# Refining a minibinder against a DUF2961 domain-containing protein

The starting design was a 69-residue minibinder with three helices, placed against a DUF2961 domain-containing protein from Chloroflexota. The target sequence may represent a single domain of that protein.

Target: MSPARKDYTPSVRPRARREQGQRRLTPNYPDPSEVKHLWVSEGYQNTAPHALVTPSTGRRLRVIRVRVHQLAADGHHFCEVYFGGSVNIGARPGKAVDYLRIPNLGTGETRTWGRGAGPLGEKNEPLSYRFTAAPSTSHKFIIEYTEER

Starting design: DYLEDRFLELRQVFYEDPSPDNRHYVNIIIKIVRYRLKKEEKATDDPEVLRSIKRTRRLIREYEEEQSQ

Folding the sequences together gives this model.
């Protein structure tokens, strides 16, 4: 009998249903044409926070997709993606969107949420990133999002 | 949950390359996952979800106990 503690079991689908089902059923669920896209190459080689998206006044950002990959081999490293201007996500874990691993070579990781299921920021709150160690290469960020009341 | 999958992935990265930086990254994701699991636990009464939460907490605890040895 193999103990379950050695392997992660991907049986988490039921626990997302209550938290996300209300969003899928609302009549104001965003039209696909309202999805906004950010495609940018970033050349920063520091660990400072950088804003990716600031919502319109009174609006909240909902993240649909986040991808980052490095444009040359630079070893593996990580990118924190979060809501707020300069947030320590270890101290404020509710602000975290994702903690993206950027592998040494190849395509960086992609995280995609279902419509209406992704992380939602506060009104006027930017989506920002920071590298956990200073990179020596450029990166490409791909963010898909909506702006919600 | 995507962040729970992230914990397991980062834990595996640390097991393959046990550096202080990789240990720190696992510790950060643990804080994020615990916050998320606490929120989900309060929002659900589905026993399969609750069982999954308990399993994830056990895996985190086992990792933390290993690191304190």
């Amino acid at each position: 009998m193999s103990p379950a503690r050695k392997d992660y079991t991907p049986s988490v689908r039921p626990r997302a249903r209550r938290e996300q089902g209300q969003r899928r059923l609302t009549p104001n669920y965003p039209d696909p044409s309202e999805v906004k896209h950010l495609w940018v190459s970033e050349g920063y080689q520091n660990t400072a926070p950088h804003a990716l998206v600031t919502p319109s006044t009174g609006r909240r950002l909902r993240v649909i997709r986040v991808r980052v990959h490095q444009l040359a081999a630079d070893g593996h490293h990580f990118c924190e993606v979060y809501f707020g201007g300069s947030v320590n996500i270890g101290a404020r874990p509710g602000k975290a969107v994702d903690y993206l691993r950027i592998p040494n070579l190849g395509t960086g990781e992609t995280r995609t949420w279902g419509r209406g299921a992704g992380p939602l920021g506060e009104k006027n709150e930017p989506l920002s990133y920071r590298f956990t160690a200073a990179p020596s290469t450029s990166h490409k960020f791909i963010i898909e999002y909506t702006e919600e009341r | 949950d995507y962040l729970e999958d992230r914990f397991l992935e980062l834990r595996q990265v640390f097991y393959e390359d046990p550096s202080p930086d990789n240990r720190h990254y696992v510790n950060i994701i643990i804080k994020i996952v615990r916050y998320r699991l606490k929120k989900e636990e309060k929002a659900t009464d589905d026993p399969e979800v609750l069982r999954s939460i308990k399993r994830t907490r056990r895996l985190i605890r086992e990792y933390e106990e290993e690191q304190s040895q």

None of these binders was made or assayed, and all structures and binding outcomes are computed predictions.

The binder met the target through its first two helices. On helix 1, Arg6 formed salt bridges with the target's Asp98 and Glu109, hydrogen-bonded to the backbone of its Tyr99, and lay near its like-charged Arg111. Binder Glu9 and Val13 met target Arg101, while binder Leu10 rested on target Phe78 and Tyr99. Just ahead of this helix, Tyr2 leaned on the target's Arg111 and Trp113.

Helix 2 contributed mainly nonpolar contacts. Its Tyr25 and Ile29 both touched target Tyr99, its Ile32 lay against target Ile89, Pro93 and Ala96, and its Tyr35 covered target Pro93 and Gly94.

Every substitution below was made in the binder. Each variant was built on, and compared with, the current lead, which at first was the starting design.

## Glu9 to Tyr

With Glu9 changed to Tyr, the binder was predicted to bind about as tightly as before and was not kept. The helix 1 glutamate had paired with target Arg101 while sitting near the like-charged target Glu109. Tyrosine removes both an attraction and a repulsion, which may have cancelled, although the variant's position on the target was uncertain.

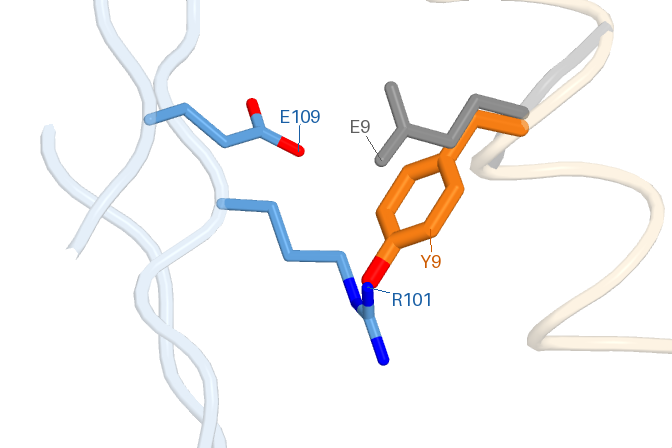
Glu9 to Tyr is laid onto the earlier pose beside target Arg101 and Glu109, with the old side chain gray, the new one orange and target residues blue. Each close-up shows one of several predicted models, with close polar atoms joined by dashes; a bond that most other predictions lack is treated as absent in the text.

## Lys31 to Glu and Glu62 to Asp

Combining Lys31 to Glu with Glu62 to Asp gave a poorer predicted binder. Lys31, on helix 2, had only grazed the target's Gly90 and Pro93, and Glu62, on helix 3, had no consistent contact. The variant could not be placed reliably, so neither the charge reversal nor the shorter acid could be singled out.

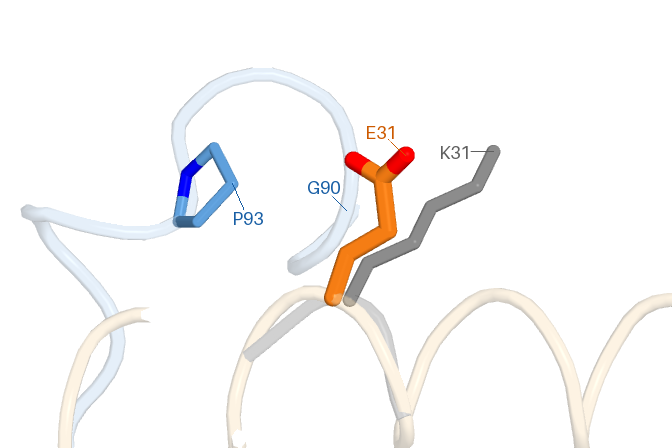
Lys31 to Glu is shown with target Gly90 and Pro93.

## Ile28 to Phe

The substitution of Ile28 to Phe underperformed in silico. This helix 2 isoleucine had lightly brushed target Ile89 and Gly90. A large, rigid ring may have been hard to accommodate there, but no dependable pose emerged to confirm crowding.

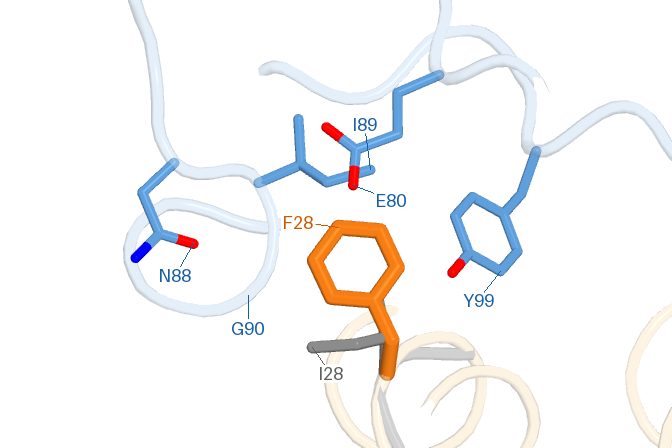
Ile28 to Phe is laid onto the earlier pose among target Glu80, Asn88, Ile89, Gly90 and Tyr99.

## Leu10 to Phe and Lys31 to Arg

A variant carrying Leu10 to Phe and Lys31 to Arg was predicted to bind more weakly. Leu10 had rested on the target's Phe78 and Tyr99, where a bulkier side chain might fit badly. Arginine preserved the charge at position 31, on the edge of the interface, but changed its shape. With the pose unresolved, either could have been responsible.

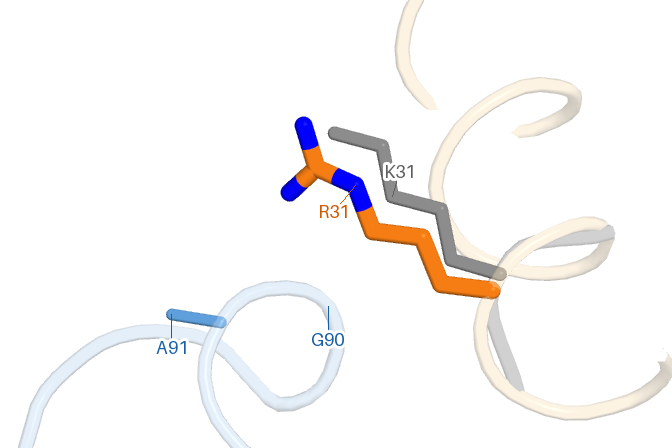
Lys31 to Arg appears beside target Gly90 and Ala91.

## Val13 to Asp and Glu40 to Arg

Val13 to Asp, together with Glu40 to Arg, left predicted binding essentially unchanged, and the current lead stayed. Where valine had lain against target Arg101, aspartate formed a salt bridge with it. Position 40, on helix 2, made no lasting contact in either form. The binder shifted, and its Tyr2 gained a hydrogen bond to the backbone of target Val97. An exposed salt bridge must compete with water, which may explain why the new pairing brought no net gain.

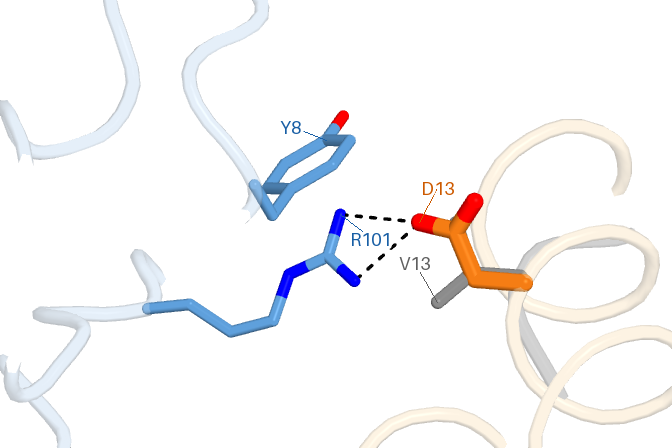
Val13 to Asp is shown with target Tyr8 and Arg101, the old binder laid onto the new pose.

## Glu4 to Asn and Tyr35 to Leu

Pairing Glu4 to Asn with Tyr35 to Leu produced a poorer predicted binder. Glu4, on helix 1, had no regular partner, whereas Tyr35 had covered the target's Pro93 and Gly94. Aromatic rings stack well on proline and exposed backbone, so losing the ring was a plausible cause. It was not tested alone, however, and the variant's placement was unreliable.

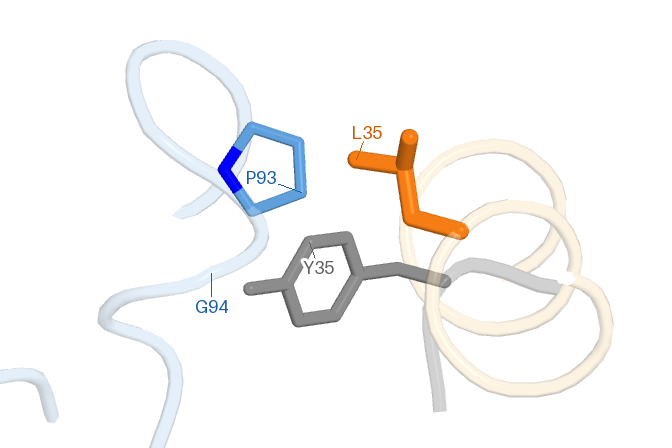
Tyr35 to Leu is drawn with target Pro93 and Gly94.

## Glu40 to Leu

Changing Glu40 to Leu performed on a par with the current lead in silico and was set aside. Neither side chain engaged the target consistently, yet the pose moved. Binder Tyr25 left target Thr132 and reached target Arg101, and binder Arg36 hydrogen-bonded to the backbone of target Val97. Meanwhile, binder Leu10 came away from the target's Phe78 and Tyr99. These gains and losses apparently balanced.

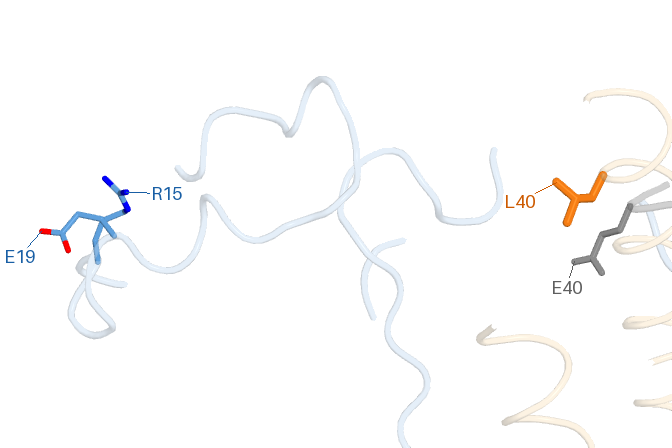
Glu40 to Leu is shown with target Arg15 and Glu19.

## Leu3 to Met and Glu40 to Asp

The variant with Leu3 to Met and Glu40 to Asp was neither a better nor a poorer predicted binder, and it was dropped. Leu3, on helix 1, had only skimmed target Val97 and Asp98, and Glu40 had no stable partner. Conservative changes at such marginal sites might be expected to matter little, though the new contacts could not be established.

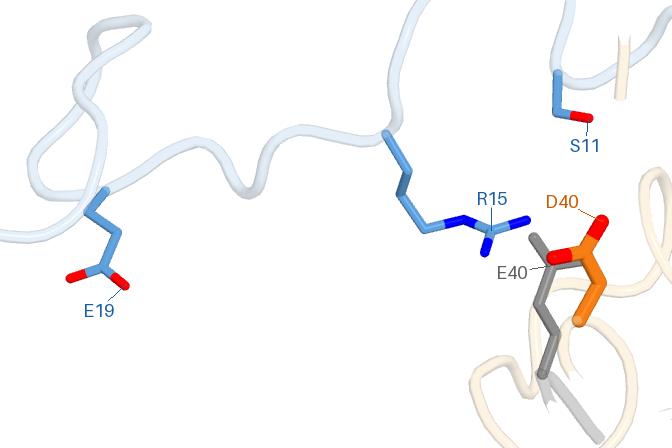
Glu40 to Asp is shown with target Ser11, Arg15 and Glu19.

## Val13 to Ala and Ser52 to Tyr

Predicted binding weakened when Val13 to Ala was combined with Ser52 to Tyr. Alanine offers less surface than the valine that had lain against target Arg101, while tyrosine added bulk at a helix 3 site with no settled contact. No trustworthy pose was obtained, and the two effects could not be separated.

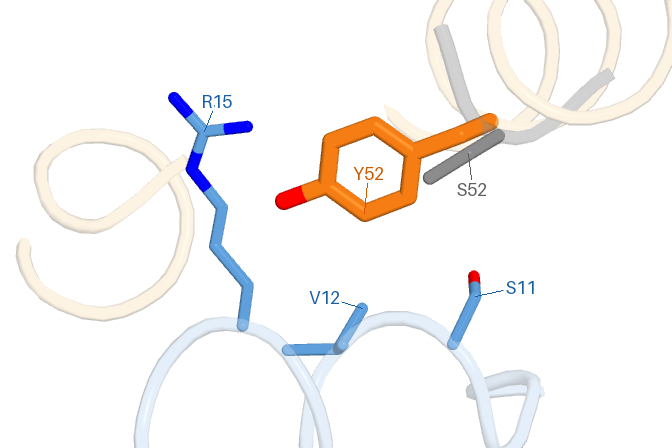
Ser52 to Tyr appears with target Ser11, Val12 and Arg15.

## Asp1 to Glu

Asp1 to Glu underperformed the current lead in silico. The binder's first residue had made no persistent contact, and the substitution merely lengthened it while keeping its charge. The variant's pose was uncertain, and the contacts did not explain the result.

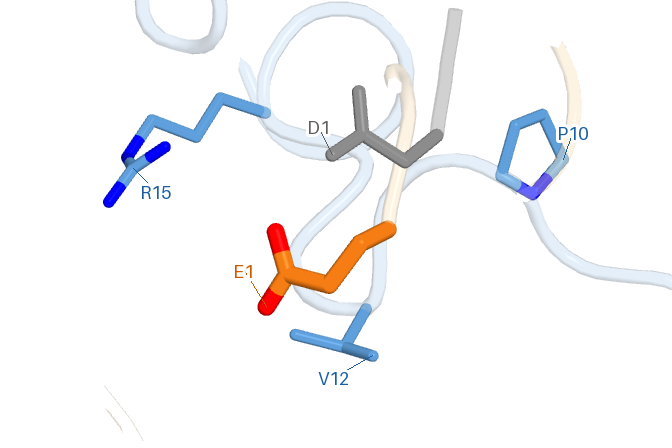
Asp1 to Glu is drawn with target Pro10, Val12 and Arg15.

## Tyr25 to Phe

With Tyr25 changed to Phe, the binder was predicted to bind more weakly. The tyrosine had nestled against the target's Phe78, Tyr99 and Thr132. Phenylalanine keeps the ring and lacks only the hydroxyl, suggesting that this polar tip mattered. The variant could not be positioned with confidence, so the hydroxyl's role remained unclear.

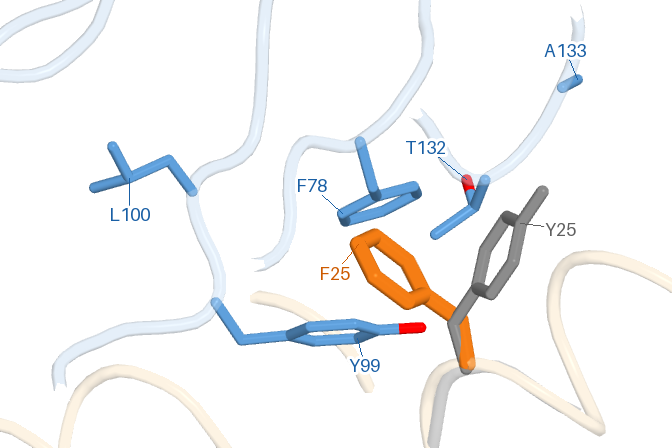
Tyr25 to Phe is laid onto the earlier pose among target Phe78, Tyr99, Leu100, Thr132 and Ala133.

## Asp17 to Asn and Glu40 to Arg

Asp17 to Asn with Glu40 to Arg outperformed the starting design in silico and became the current lead. Neither position 17, in the loop after helix 1, nor position 40 held a steady contact before or after. As the pose shifted, binder Arg36 gained a hydrogen bond to the backbone of target Val97. Binder Tyr2 left target Arg111, and binder Leu10 left target Phe78 and Tyr99.

Both substitutions made the binder less negative, which may have influenced how it sat. Arg40 had brought no gain alongside Asp13, and Asn17 was never tried alone, so the credit stayed with the pair.

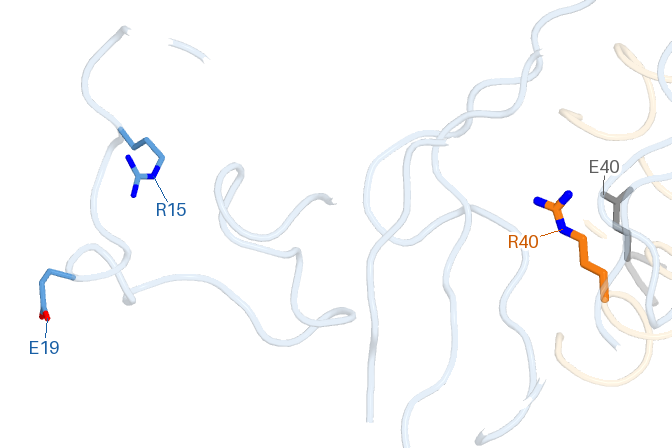
Glu40 to Arg is shown with target Arg15 and Glu19.

## Ile29 to Lys

Ile29 to Lys was predicted to bind more tightly, and this variant became the current lead. The isoleucine had rested on target Tyr99. Lysine kept that contact and added a salt bridge to target Asp98, so its long hydrocarbon stem and charged tip seemed to suit an aromatic residue next to an acid.

The gain came despite some apparent costs. In the shifted pose, binder Arg6 lost its bridge to target Asp98, binder Glu9 lost one to target Arg111, and binder Arg36 moved near that same arginine.

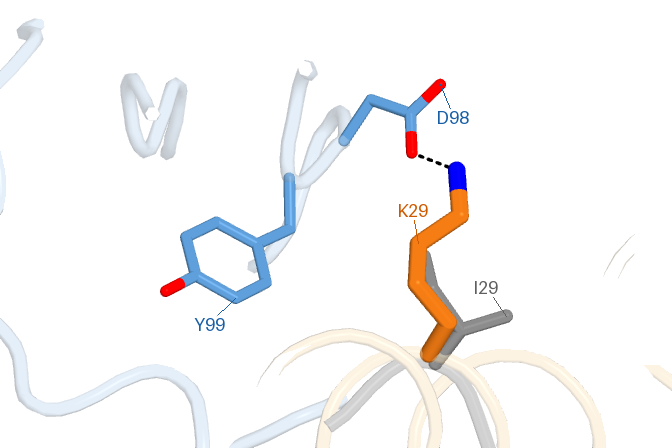
Ile29 to Lys is shown with target Asp98 and Tyr99.

## Arg23 to Glu and Lys29 to Ile

Arg23 to Glu, combined with Lys29 to Ile, made a poorer predicted binder. Position 23, on helix 2, had no sustained contact with either charge. Isoleucine at 29 still touched target Tyr99 but could not pair with target Asp98. The pose shifted, binder Arg6 reclaimed that acid, and binder Arg36 withdrew from target Arg111. This evidently did not compensate, although Glu23 may also have contributed to the loss.

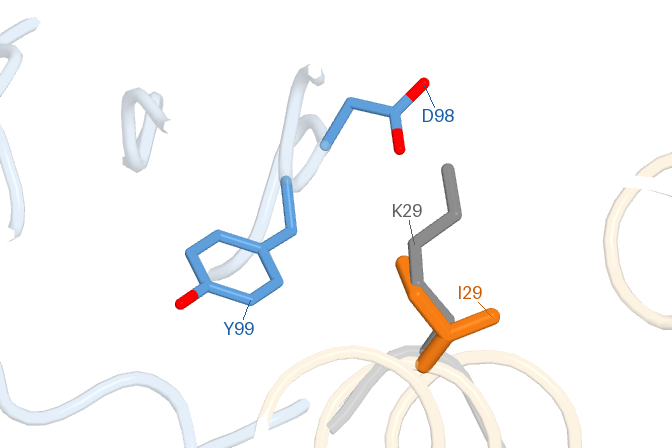
Lys29 to Ile is drawn with target Asp98 and Tyr99.

## Lys29 to Ile and Lys39 to Glu

The variant bearing Lys29 to Ile and Lys39 to Glu underperformed in silico. Position 29 again kept target Tyr99 and gave up target Asp98, with the same changes in the contacts of binder Arg6 and Arg36. Position 39, farther along helix 2, had no firm contact as either residue. The lost lysine bridge was the likelier cause, but this pair alone could not show it.

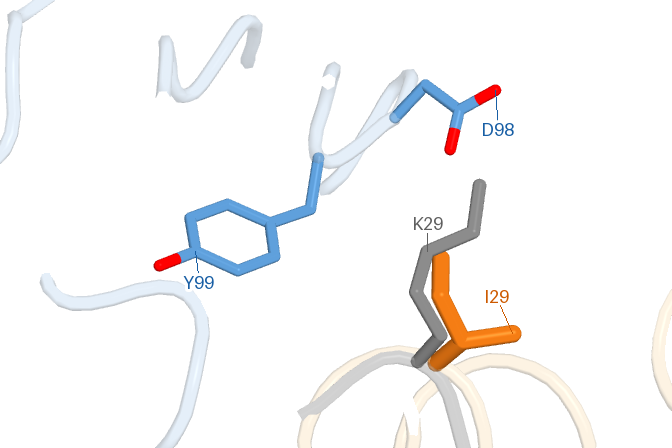
Lys29 to Ile appears with target Asp98 and Tyr99, the old binder laid onto the new pose.

## Lys39 to Glu

On its own, Lys39 to Glu was predicted to bind about as well as the current lead and was not retained. The site still lacked a stable partner, though binder Asn22 gained a hydrogen bond to target Arg101. Since this charge reversal was tolerated, the preceding variant's decline pointed to the removal of Lys29.

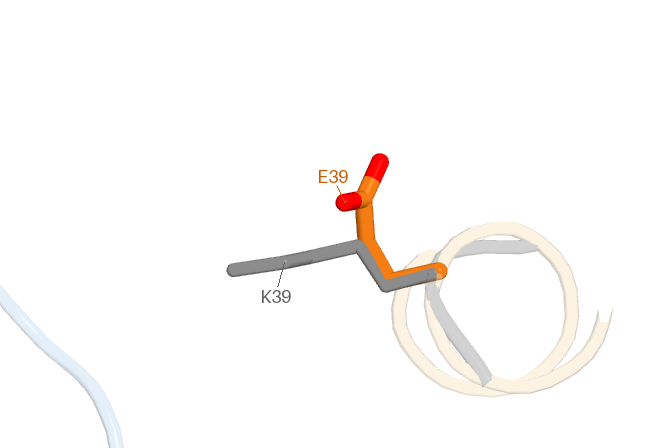
Lys39 to Glu is shown with the old binder laid onto the new pose and no target residue close enough to draw.

## Val26 to Ile and Lys29 to Ile

Val26 to Ile with Lys29 to Ile was predicted to bind far more weakly. Position 26, on helix 2, made no regular contact in either form. Ile29 lacked the salt bridge and now only grazed target Asp98 and Tyr99. Binder Arg6 regained target Asp98 and the backbone of target Tyr99, binder Tyr2 reached target Trp113, and binder Arg36 left target Arg111. The larger residue at 26 may have disturbed the seating of helix 2, compounding the loss of lysine.

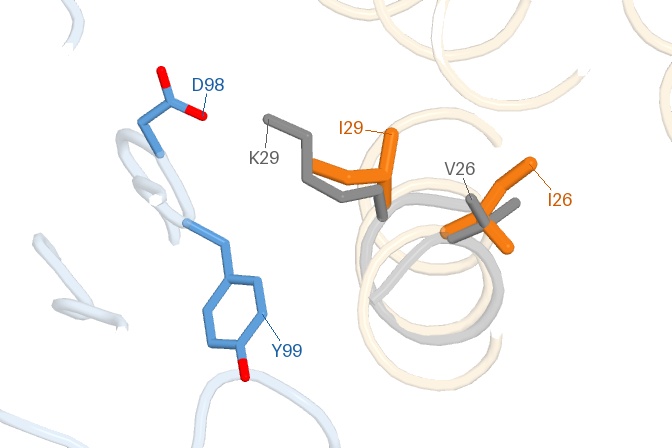
Val26 to Ile and Lys29 to Ile are shown with target Asp98 and Tyr99, the old binder laid onto the new pose.

## Leu10 to Ala and Ala43 to Leu

Leu10 to Ala with Ala43 to Leu gave a far better predicted binder, which became the current lead. Leu10 had already lost its hold on the target, and alanine made no steady contact there either, nor did either residue at position 43 on helix 2. The pose shifted, restoring the salt bridge from binder Glu9 to target Arg111 and moving binder Arg36 away from that arginine. Binder Lys29 stopped resting on target Tyr99.

The improved charge arrangement around target Arg111 may have helped. Both substitutions presumably acted indirectly, perhaps through the packing of the binder's helices, and neither could be credited alone.

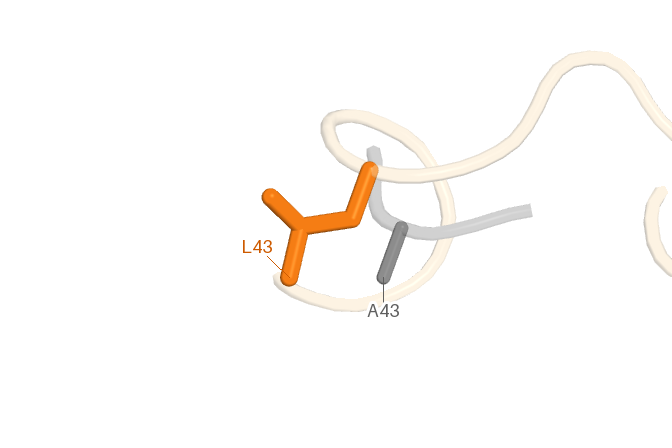
Ala43 to Leu is shown with no target residue close enough to draw.

## The final design

The last variant was the best overall and was predicted to bind far more tightly than the starting design, with a confidently modelled interface. It carried Leu10 to Ala, Asp17 to Asn, Ile29 to Lys, Glu40 to Arg and Ala43 to Leu.

Final design: DYLEDRFLEARQVFYENPSPDNRHYVNIKIKIVRYRLKKREKLTDDPEVLRSIKRTRRLIREYEEEQSQ

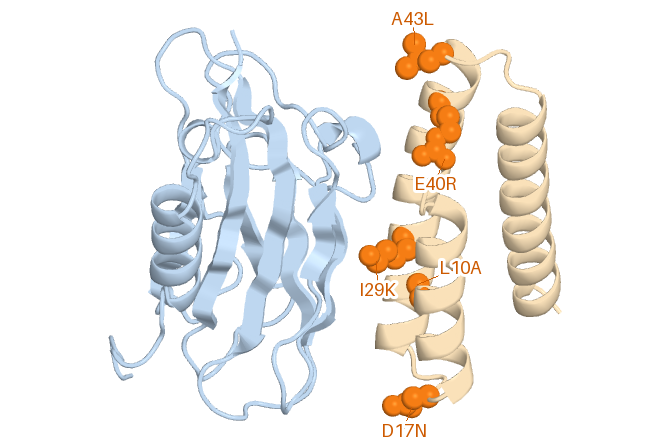
The whole final complex is shown with the target pale blue, the binder pale orange and the side chains that differ from the start as orange spheres.

## What the target wants from a binder

The predictions favored an interface carried mainly by helix 2. The clearest preference was for a long, positive side chain at binder position 29, where lysine paired with target Asp98 and hydrogen-bonded to the backbone of target Tyr99. Tyrosine was favored at 25, with its ring against the target's Phe78, Tyr99 and Arg101 and a hydrogen bond to its Glu109.

Around these, the final model placed binder Asp21 on target Phe78 and binder His24 on target Tyr99. Aliphatic side chains filled positions 28 and 32, the first against target Ile89 and Tyr99 and the second against target Ala96 and Asp98. Binder Lys31 and Tyr35 flanked target Pro93, and binder Arg36 donated hydrogen bonds to the backbone of target Ala96 and Val97. On helix 1, Glu9 paired with target Arg111, Arg6 lay against it despite the like charge, and Val13 touched target Arg101.

The predictions argued against returning position 29 to isoleucine, removing the hydroxyl at 25 or putting phenylalanine at 28. Less certainly, since they came in pairs, they disfavored replacing Lys31, shrinking Val13 or Tyr35, and enlarging Leu10 or Val26. They also favored keeping Ala10 with Leu43 and Asn17 with Arg40, pairs that improved predicted binding without any steady contact of their own.